Interviewer: The target is a type II toxin-antitoxin system RelE/ParE family toxin from Bacillota, possibly one domain of it. Target sequence: MTSEYRLIYHKTAVKFIAKLDKTSQERIATGLKGLSSIPPQGDIKKLKGHSDLYRLRIGGFRVIFNIDHQEHVVFIQAVGNRGDIYK
The binder is a 94-residue minibinder. Starting sequence: MKKLVKELAKEYKKKKEKIEYIKAFLLMDKIIQKNPEVYKSLEKAVESGKPSKAVNAIINLLEKDKDYGKEFKKLSKKTKKNVVLDEIDYLASQ

The predicted pose of the binder on its target:
Amino acid sequence: MTSEYRLIYHKTAVKFIAKLDKTSQERIATGLKGLSSIPPQGDIKKLKGHSDLYRLRIGGFRVIFNIDHQEHVVFIQAVGNRGDIYK
Amino acid sequence: MKKLVKELAKEYKKKKEKIEYIKAFLLMDKIIQKNPEVYKSLEKAVESGKPSKAVNAIINLLEKDKDYGKEFKKLSKKTKKNVVLDEIDYLASQ
């Protein structure tokens, strides 16, 4: 459907996700589903250090992304994991 | 003509800063996982209520990492400060 945002993945994010176990990959995929909504849904915060970057929290994972509202595209820029350290 | 060149320069600068921030985010992720003292310093910054005073100390710890510290050090001062401040804000919002 053209009424949803398409997710486009930077190679860096794909590489990070590919190294995770299957359970973590499924958890990230489920959490990313909300970003294709209008407006994007999830535990989202605009990053103070950059004007057009956002962070999505998925448990211990953090997803850095930006949005092209005209093209209805969400660019997934990077995924990181800080959950184990912060527990 | 001058106006257009000025607008193109602004767009290039924004793109550069975005790429640099993402690099900083990834480096910080790798360094923190190996260095519990960085986490402890972030925690102290949250507890102090004065995060701007703690930022330089945390940057210095990140730059000392033997695997990724050199690469982190090459980032602009602005990017290093911003990624650390965003991390402190993240912990404070827990």
């Amino acid at each position: 459907m053209t009424s949803e945002y398409r997710l486009i993945y930077h190679k860096t994010a794909v590489k990070f996700i590919a190294k995770l176990d299957k359970t973590s990959q499924e958890r990230i995929a489920t959490g990313l589903k909300g970003l294709s909504s209008i407006p994007p849904q999830g535990d989202i915060k605009k990053l103070k250090g950059h004007s057009d970057l956002y962070r999505l929290r998925i448990g211990g994972f953090r997803v850095i992304f930006n949005i092209d509202h005209q093209e209805h595209v969400v660019f997934i820029q990077a995924v990181g994991n800080r959950g184990d350290i912060y527990k | 003509m001058k106006k257009l060149v000025k607008e193109l320069a602004k767009e290039y600068k924004k793109k550069k800063e975005k790429i640099e921030y993402i690099k900083a985010f990834l480096l910080m992720d790798k360094i923190i996982q190996k260095n519990p003292e960085v986490y402890k310093s972030l925690e102290k910054a949250v507890e102090s209520g004065k995060p701007s005073k703690a930022v330089n100390a945390i940057i210095n710890l990140l730059e000392k990492d033997k695997d990724y510290g050199k690469e982190f050090k090459k980032l602009s001062k602005k990017t290093k400060k911003n990624v650390v401040l965003d991390e402190i804000d993240y912990l404070a919002s827990q």
Every effect discussed here is read from a structure prediction model's score for the interface, so structures and outcomes alike are computed, not measured.

Interviewer: The first candidate carries D86L, in the binder's helix 5. Is binding better after D86L, or not?

Designer: Not. It's predicted to be worse, so the baseline stays. D86 lies against the target's L47 and K48, and its side chain hydrogen-bonds to the backbone of K48 and G49. The model can't place L86 with confidence. A likely reason is that leucine's greasy side chain cannot make those hydrogen bonds.

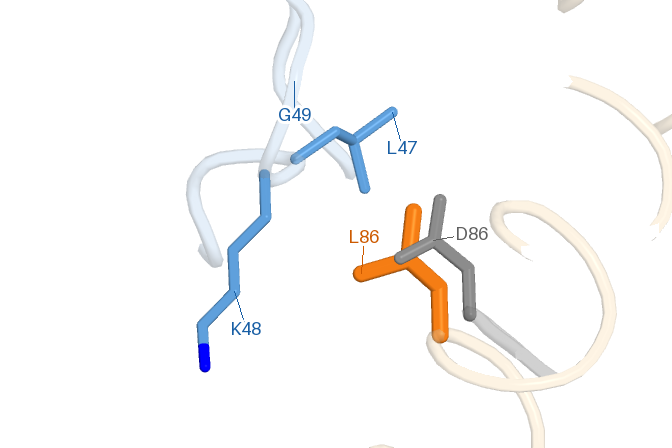
Close-up of D86L, with the old side chain in gray, the new one in orange and the target's L47, K48 and G49 in blue. Only one of the repeated predictions is pictured each time, with dashes for its possible hydrogen bonds; the text goes by what most predictions agree on, which may be fewer bonds.

Interviewer: Next come L42W in helix 2 and S93P near the end of helix 5. Does the binder attach to the target better than before?

Designer: No, about as before, by the model's estimate, and the baseline is kept. L42 only grazes the target's Y86, and S93 only grazes K45 and R57. Neither W42 nor P93 settles into a lasting contact. With so little at stake at either position, a flat result is unsurprising.

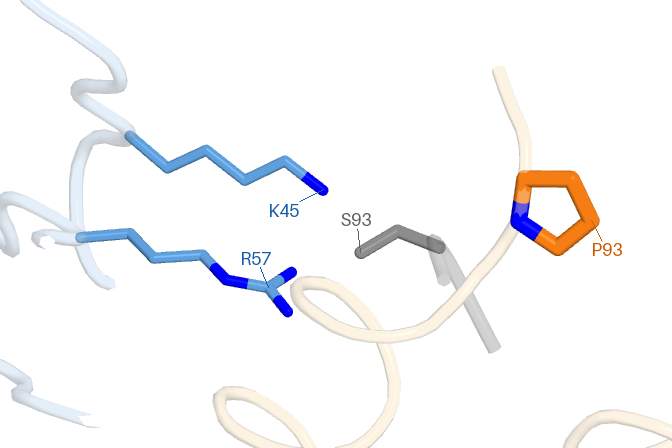
Close-up of S93P beside the target's K45 and R57.

Interviewer: True or false: K18R, in helix 1, strengthens binding to the target.

Designer: True, predicted binding improves, and by a large margin; this candidate becomes the baseline. K18 pairs its charge with the target's D52, packs on H50 and L53, and hydrogen-bonds to H50 through its own backbone. R18 instead packs on S51, L53 and N66, and its side chain hydrogen-bonds to the backbone of S51. Nearby, the binder's K14 takes over the salt bridge with D52, and the side chain of E17 hydrogen-bonds to the backbone of H50. Arginine keeps the positive charge but is larger and has more hydrogen-bonding groups, which may explain the gain.

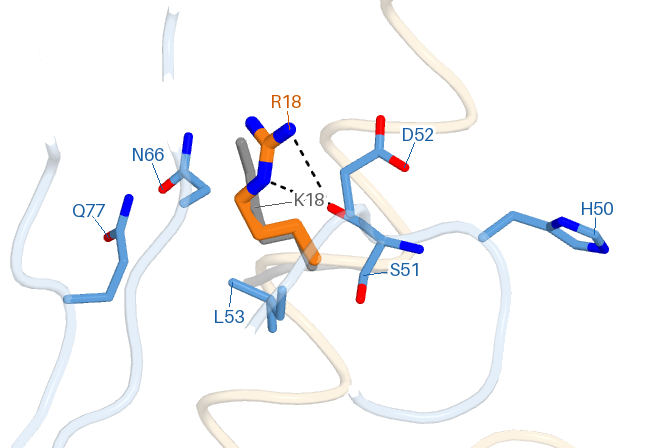
Close-up of K18R among the target's H50, S51, D52, L53, N66 and Q77.

Interviewer: Is binding better after E87Y, in helix 5, or not?

Designer: Not. It's much worse in the prediction, and the baseline stands. E87 makes salt bridges with the target's R62 and R82 and packs on R82. Y87 has no confidently modelled position. Tyrosine carries no negative charge, so the likely cost is the pairing with two arginines.

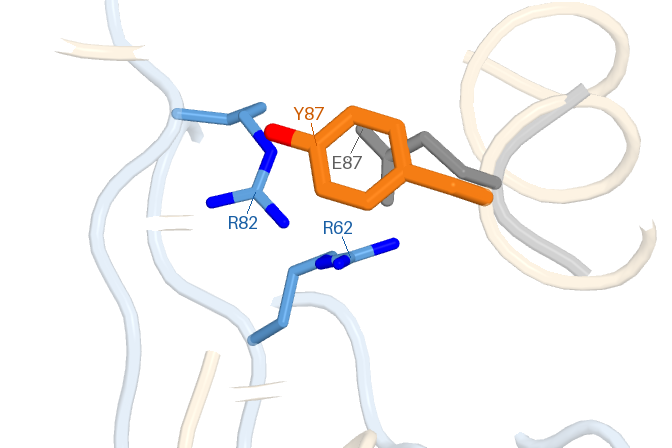
Close-up of E87Y, laid onto the earlier design's pose, with the target's R62 and R82.

Interviewer: The next candidate pairs R18T with N35Y, the latter in a loop. Does the binder attach better than before?

Designer: No, it attaches far less well, according to the model, so R18 and N35 stay in the baseline. T18 keeps only the packing on L53, losing S51, N66 and the hydrogen bond to the S51 backbone. K14 and E17 also lose contacts, with D52 and H50 respectively. Position 35 has no steady target contact before or after. The contacts point to the short, uncharged threonine as the problem, though the two substitutions aren't tested apart.

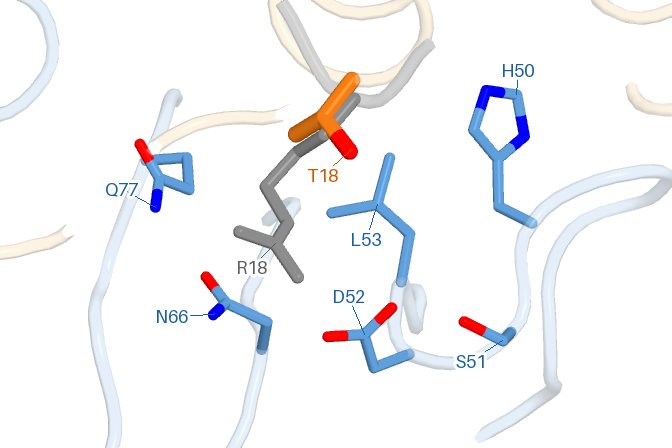
Close-up of R18T among the target's H50, S51, D52, L53, N66 and Q77.

Interviewer: True or false: E17L in helix 1, together with Y90D in helix 5, strengthens binding to the target.

Designer: True, the model expects much better binding, and both substitutions enter the baseline. Y90 packs on the target's R57, R62 and R82. D90 forms salt bridges with R55, R57 and R62, packs on R62, and hydrogen-bonds to R57 through its own backbone. Meanwhile L17 gives up E17's hydrogen bond to the H50 backbone but packs on H50 and S51. R18 loses its hydrogen bond to the S51 backbone. A negative charge among three arginines is a plausible source of the gain, but how much each substitution contributes is unknown.

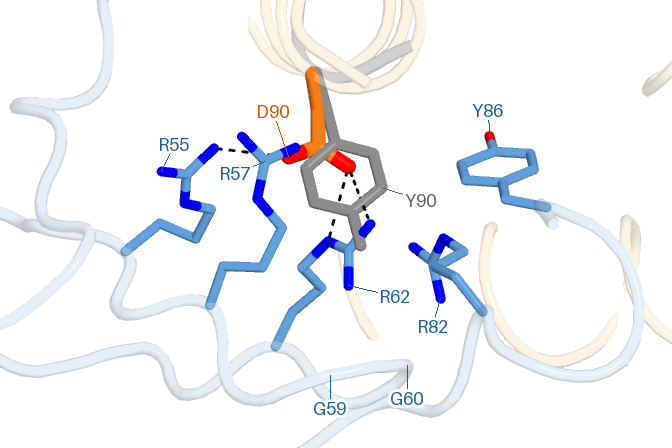
Close-up of Y90D with the target's R55, R57, G59, G60, R62, R82 and Y86.

Interviewer: Is binding better after F25V, in helix 1, or not?

Designer: Not. It's predicted to be far worse, and F25 remains. The phenylalanine packs on the target's R62, I64, A78, V79 and G80; V25 reaches only I64. The binder's D29 and E87 gain salt bridges with R62, yet the prediction still falls sharply. Valine is probably too small to fill the space the aromatic ring occupies.

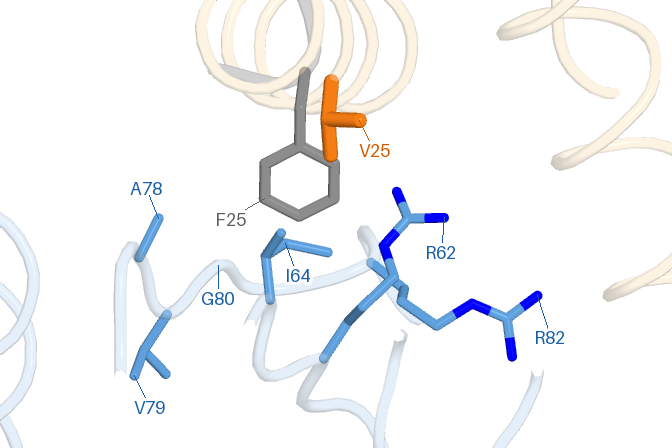
Close-up of F25V with the target's R62, I64, A78, V79, G80 and R82.

Interviewer: Now N82E, in helix 5. Does the binder attach to the target better than before?

Designer: No, about as before in the model, so the baseline is unchanged. N82 packs on the target's K48, and E82 packs on K48 and G49. The added negative charge sits near a lysine, but no salt bridge appears, which fits the flat result.

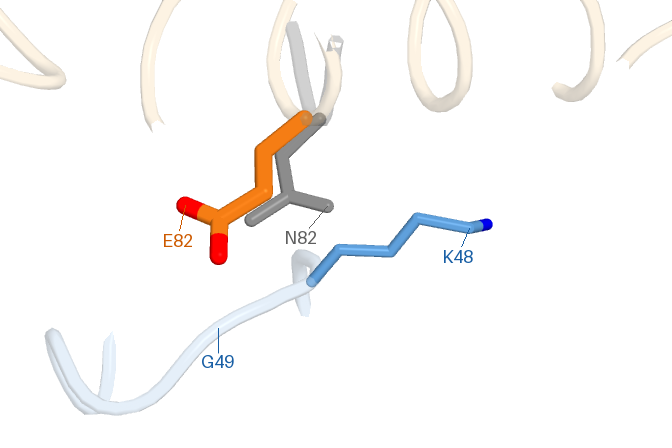
Close-up of N82E with the target's K48 and G49.

Interviewer: True or false: N82W, at that same position, strengthens binding to the target.

Designer: False; predicted binding is essentially unchanged, and N82 stays. W82 also packs on K48 and G49, and R18 regains its hydrogen bond to the S51 backbone. Neither a charged nor a large aromatic side chain shifts the prediction here, so this spot seems tolerant.

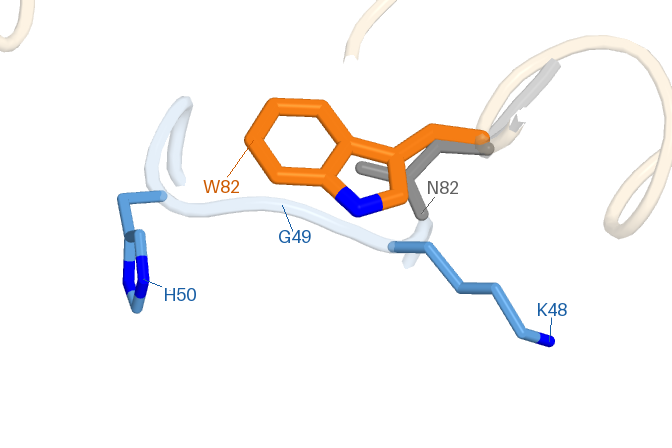
Close-up of N82W with the target's K48, G49 and H50.

Interviewer: Is binding better after Y21Q, in helix 1, or not?

Designer: Not better; the model calls it unchanged, and the baseline keeps Y21. The tyrosine packs on the target's L47 and L53. Q21 keeps L53, loses L47, and gains side-chain hydrogen bonds to S51 and to the backbone of K48. Polar contacts may be making up for the lost packing.

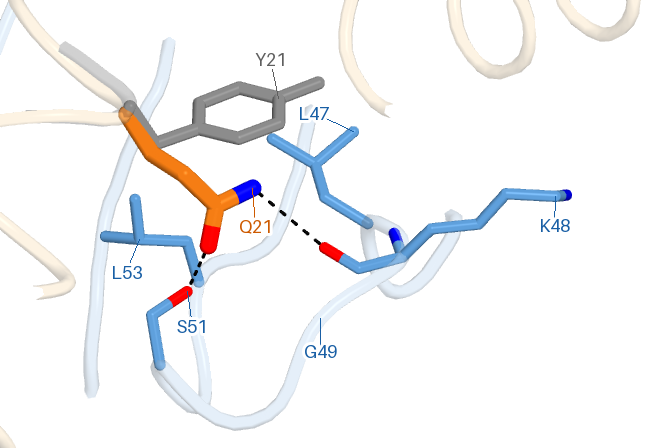
Close-up of Y21Q with the target's L47, K48, G49, S51 and L53.

Interviewer: What about K78R, in helix 5? Does the binder attach better than before?

Designer: No, about as before, the prediction says, and K78 is retained. K78 makes only slight contact with the target's H50, and R78 makes no steady contact. The charge is the same and the position contributes little, so little changes.

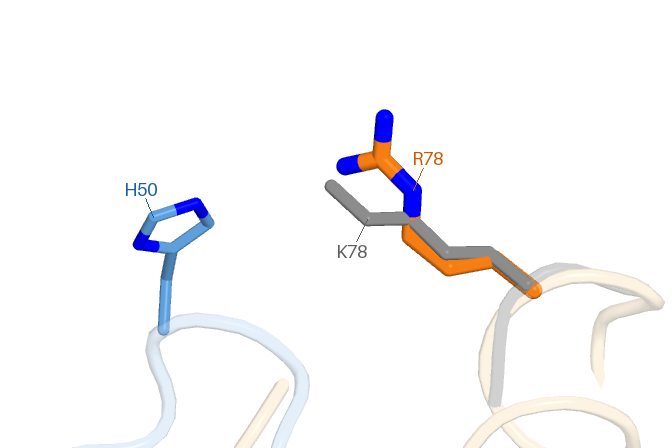
Close-up of K78R with the target's H50.

Interviewer: True or false: D29K with I32V, both in helix 1, strengthens binding to the target.

Designer: False; binding gets weaker in the prediction, and the baseline stands. D29 forms a salt bridge with the target's R82, and its side chain hydrogen-bonds to the N81 backbone. K29 keeps that hydrogen bond but not the salt bridge, and E87 loses its own contacts with R82. I32 packs on I85, while V32 only grazes G83 and Y86. Putting a positive charge near R82 is a likely fault, but this pair alone can't separate the two effects.

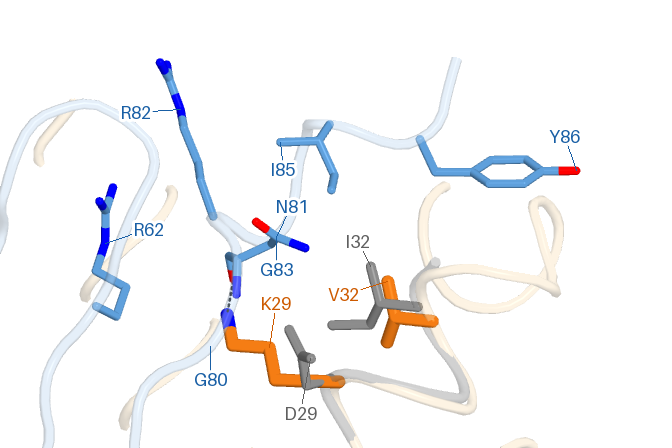
Close-up of D29K and I32V with the target's R62, G80, N81, R82, G83, I85 and Y86.

Interviewer: Is binding better after L91F, in helix 5, plus Q94V, in the loop at the binder's end?

Designer: Not better; unchanged, as far as the model can tell, so neither is adopted. L91 packs on the target's Y86, and F91 loses that steady contact. Q94 lightly touches R57, R62 and Y86; V94 lightly touches only the two arginines. The contacts thin out without a predicted penalty, and they don't explain why.

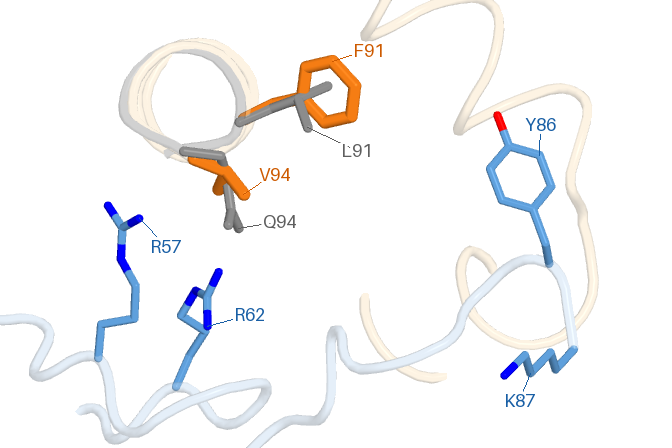
Close-up of L91F and Q94V with the target's R57, R62, Y86 and K87.

Interviewer: Next, F25I with K78L. Does the binder attach to the target better than before?

Designer: No, it's predicted to attach less well, and the baseline is kept. I25 packs only on I64, as V25 does, losing R62, A78, V79 and G80. K78 has just a slight touch on H50 to lose. The phenylalanine's lost packing is the likelier cause, though K78L isn't tested alone.

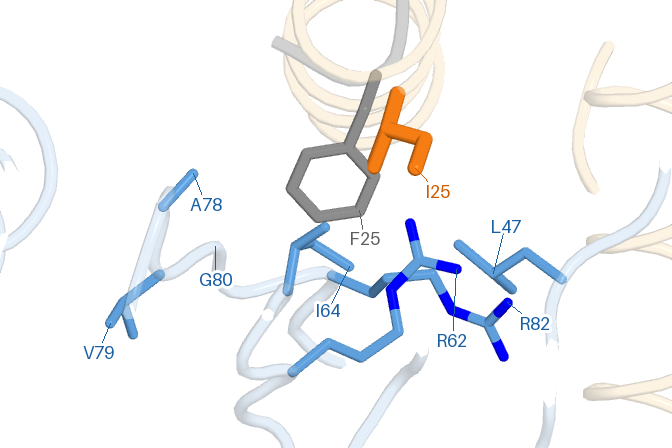
Close-up of F25I with the target's L47, R62, I64, A78, V79, G80 and R82.

Interviewer: True or false: I32V, by itself this time, strengthens binding to the target.

Designer: False; binding is essentially unchanged in the model, and I32 stays. V32 loses the packing on I85 and only grazes Y86, while F25 gains packing on R82. Valine is a slightly smaller greasy side chain, so a mild effect is reasonable. It also suggests that D29K causes most of the loss seen when the two are combined.

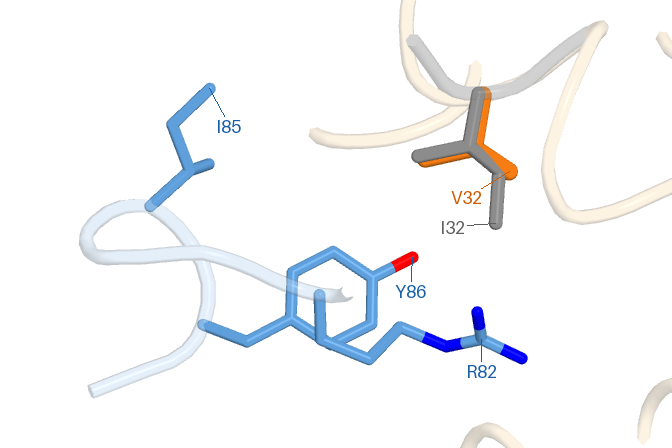
Close-up of I32V with the target's R82, I85 and Y86.

Interviewer: Is binding better after D89E, in helix 5, or not?

Designer: Not better; the prediction is unchanged, and D89 remains. Both D89 and E89 form salt bridges with the target's K45 and K48. D86 and D90 gain salt bridges with K45, while D90 loses the one with R57. Keeping the negative charge probably matters more here than side-chain length.

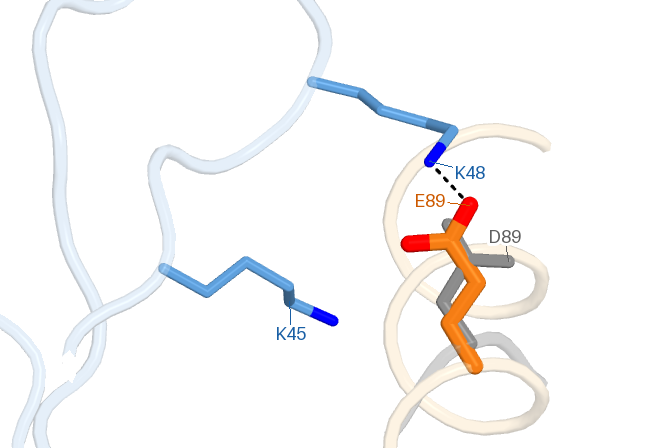
Close-up of D89E with the target's K45 and K48.

Interviewer: And D29W with D90H: does the binder attach better than before?

Designer: No, far less well, the model predicts, so both aspartates stay. W29 packs on the target's N81, R82 and G83 but loses D29's salt bridge with R82 and hydrogen bond to the N81 backbone. H90 packs on R62 but has none of D90's salt bridges with R55, R57 and R62. Losing negative charge beside these arginines is a likely cause, though the two shares can't be separated.

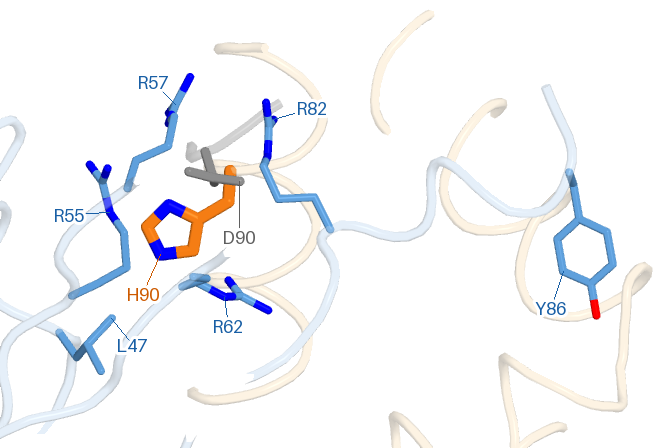
Close-up of D90H with the target's L47, R55, R57, R62, R82 and Y86.

Interviewer: So which design comes out on top?

Designer: The one carrying K18R, E17L and Y90D, predicted to bind far better than the start. Final sequence: MKKLVKELAKEYKKKKLRIEYIKAFLLMDKIIQKNPEVYKSLEKAVESGKPSKAVNAIINLLEKDKDYGKEFKKLSKKTKKNVVLDEIDDLASQ

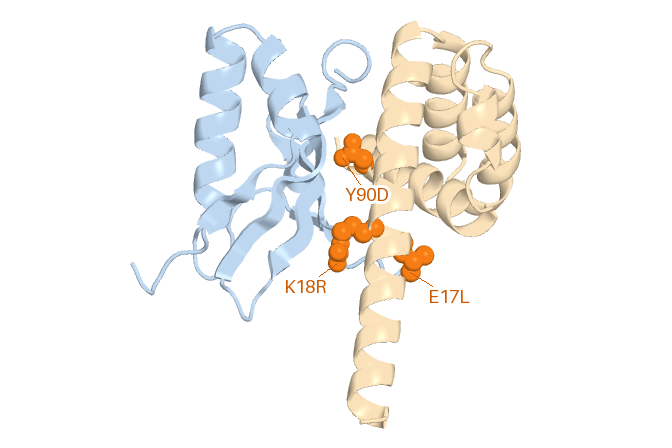
The whole final complex, with the target in pale blue, the binder in pale orange and the side chains that differ from the start as orange spheres.

Interviewer: What does this target want from a binder?

Designer: The predictions favor two helices doing different jobs. On helix 1, position 25 wants a large aromatic: phenylalanine covers I64, A78, V79 and G80, and the smaller valine and isoleucine both fare worse, the latter alongside K78L. Position 18 favors arginine over lysine, and threonine does badly, though only in company with N35Y. Position 29 favors aspartate, facing R82 and N81.

Helix 5 supplies negative charge. E87 faces R82, and D90 faces R55, R57 and R62; D90's benefit is likely but always tested alongside another substitution. D86 suits K48, and position 89 accepts either acid opposite K45 and K48.

What to avoid is removing acids that face the target's arginines and lysines, or shrinking F25. Positions 21, 32, 78 and 82 tolerate at least some changes, so they are freer places to vary. And more contacts don't guarantee a better prediction: F25V gains salt bridges and still loses heavily. Whether any of these designs really binds remains unknown.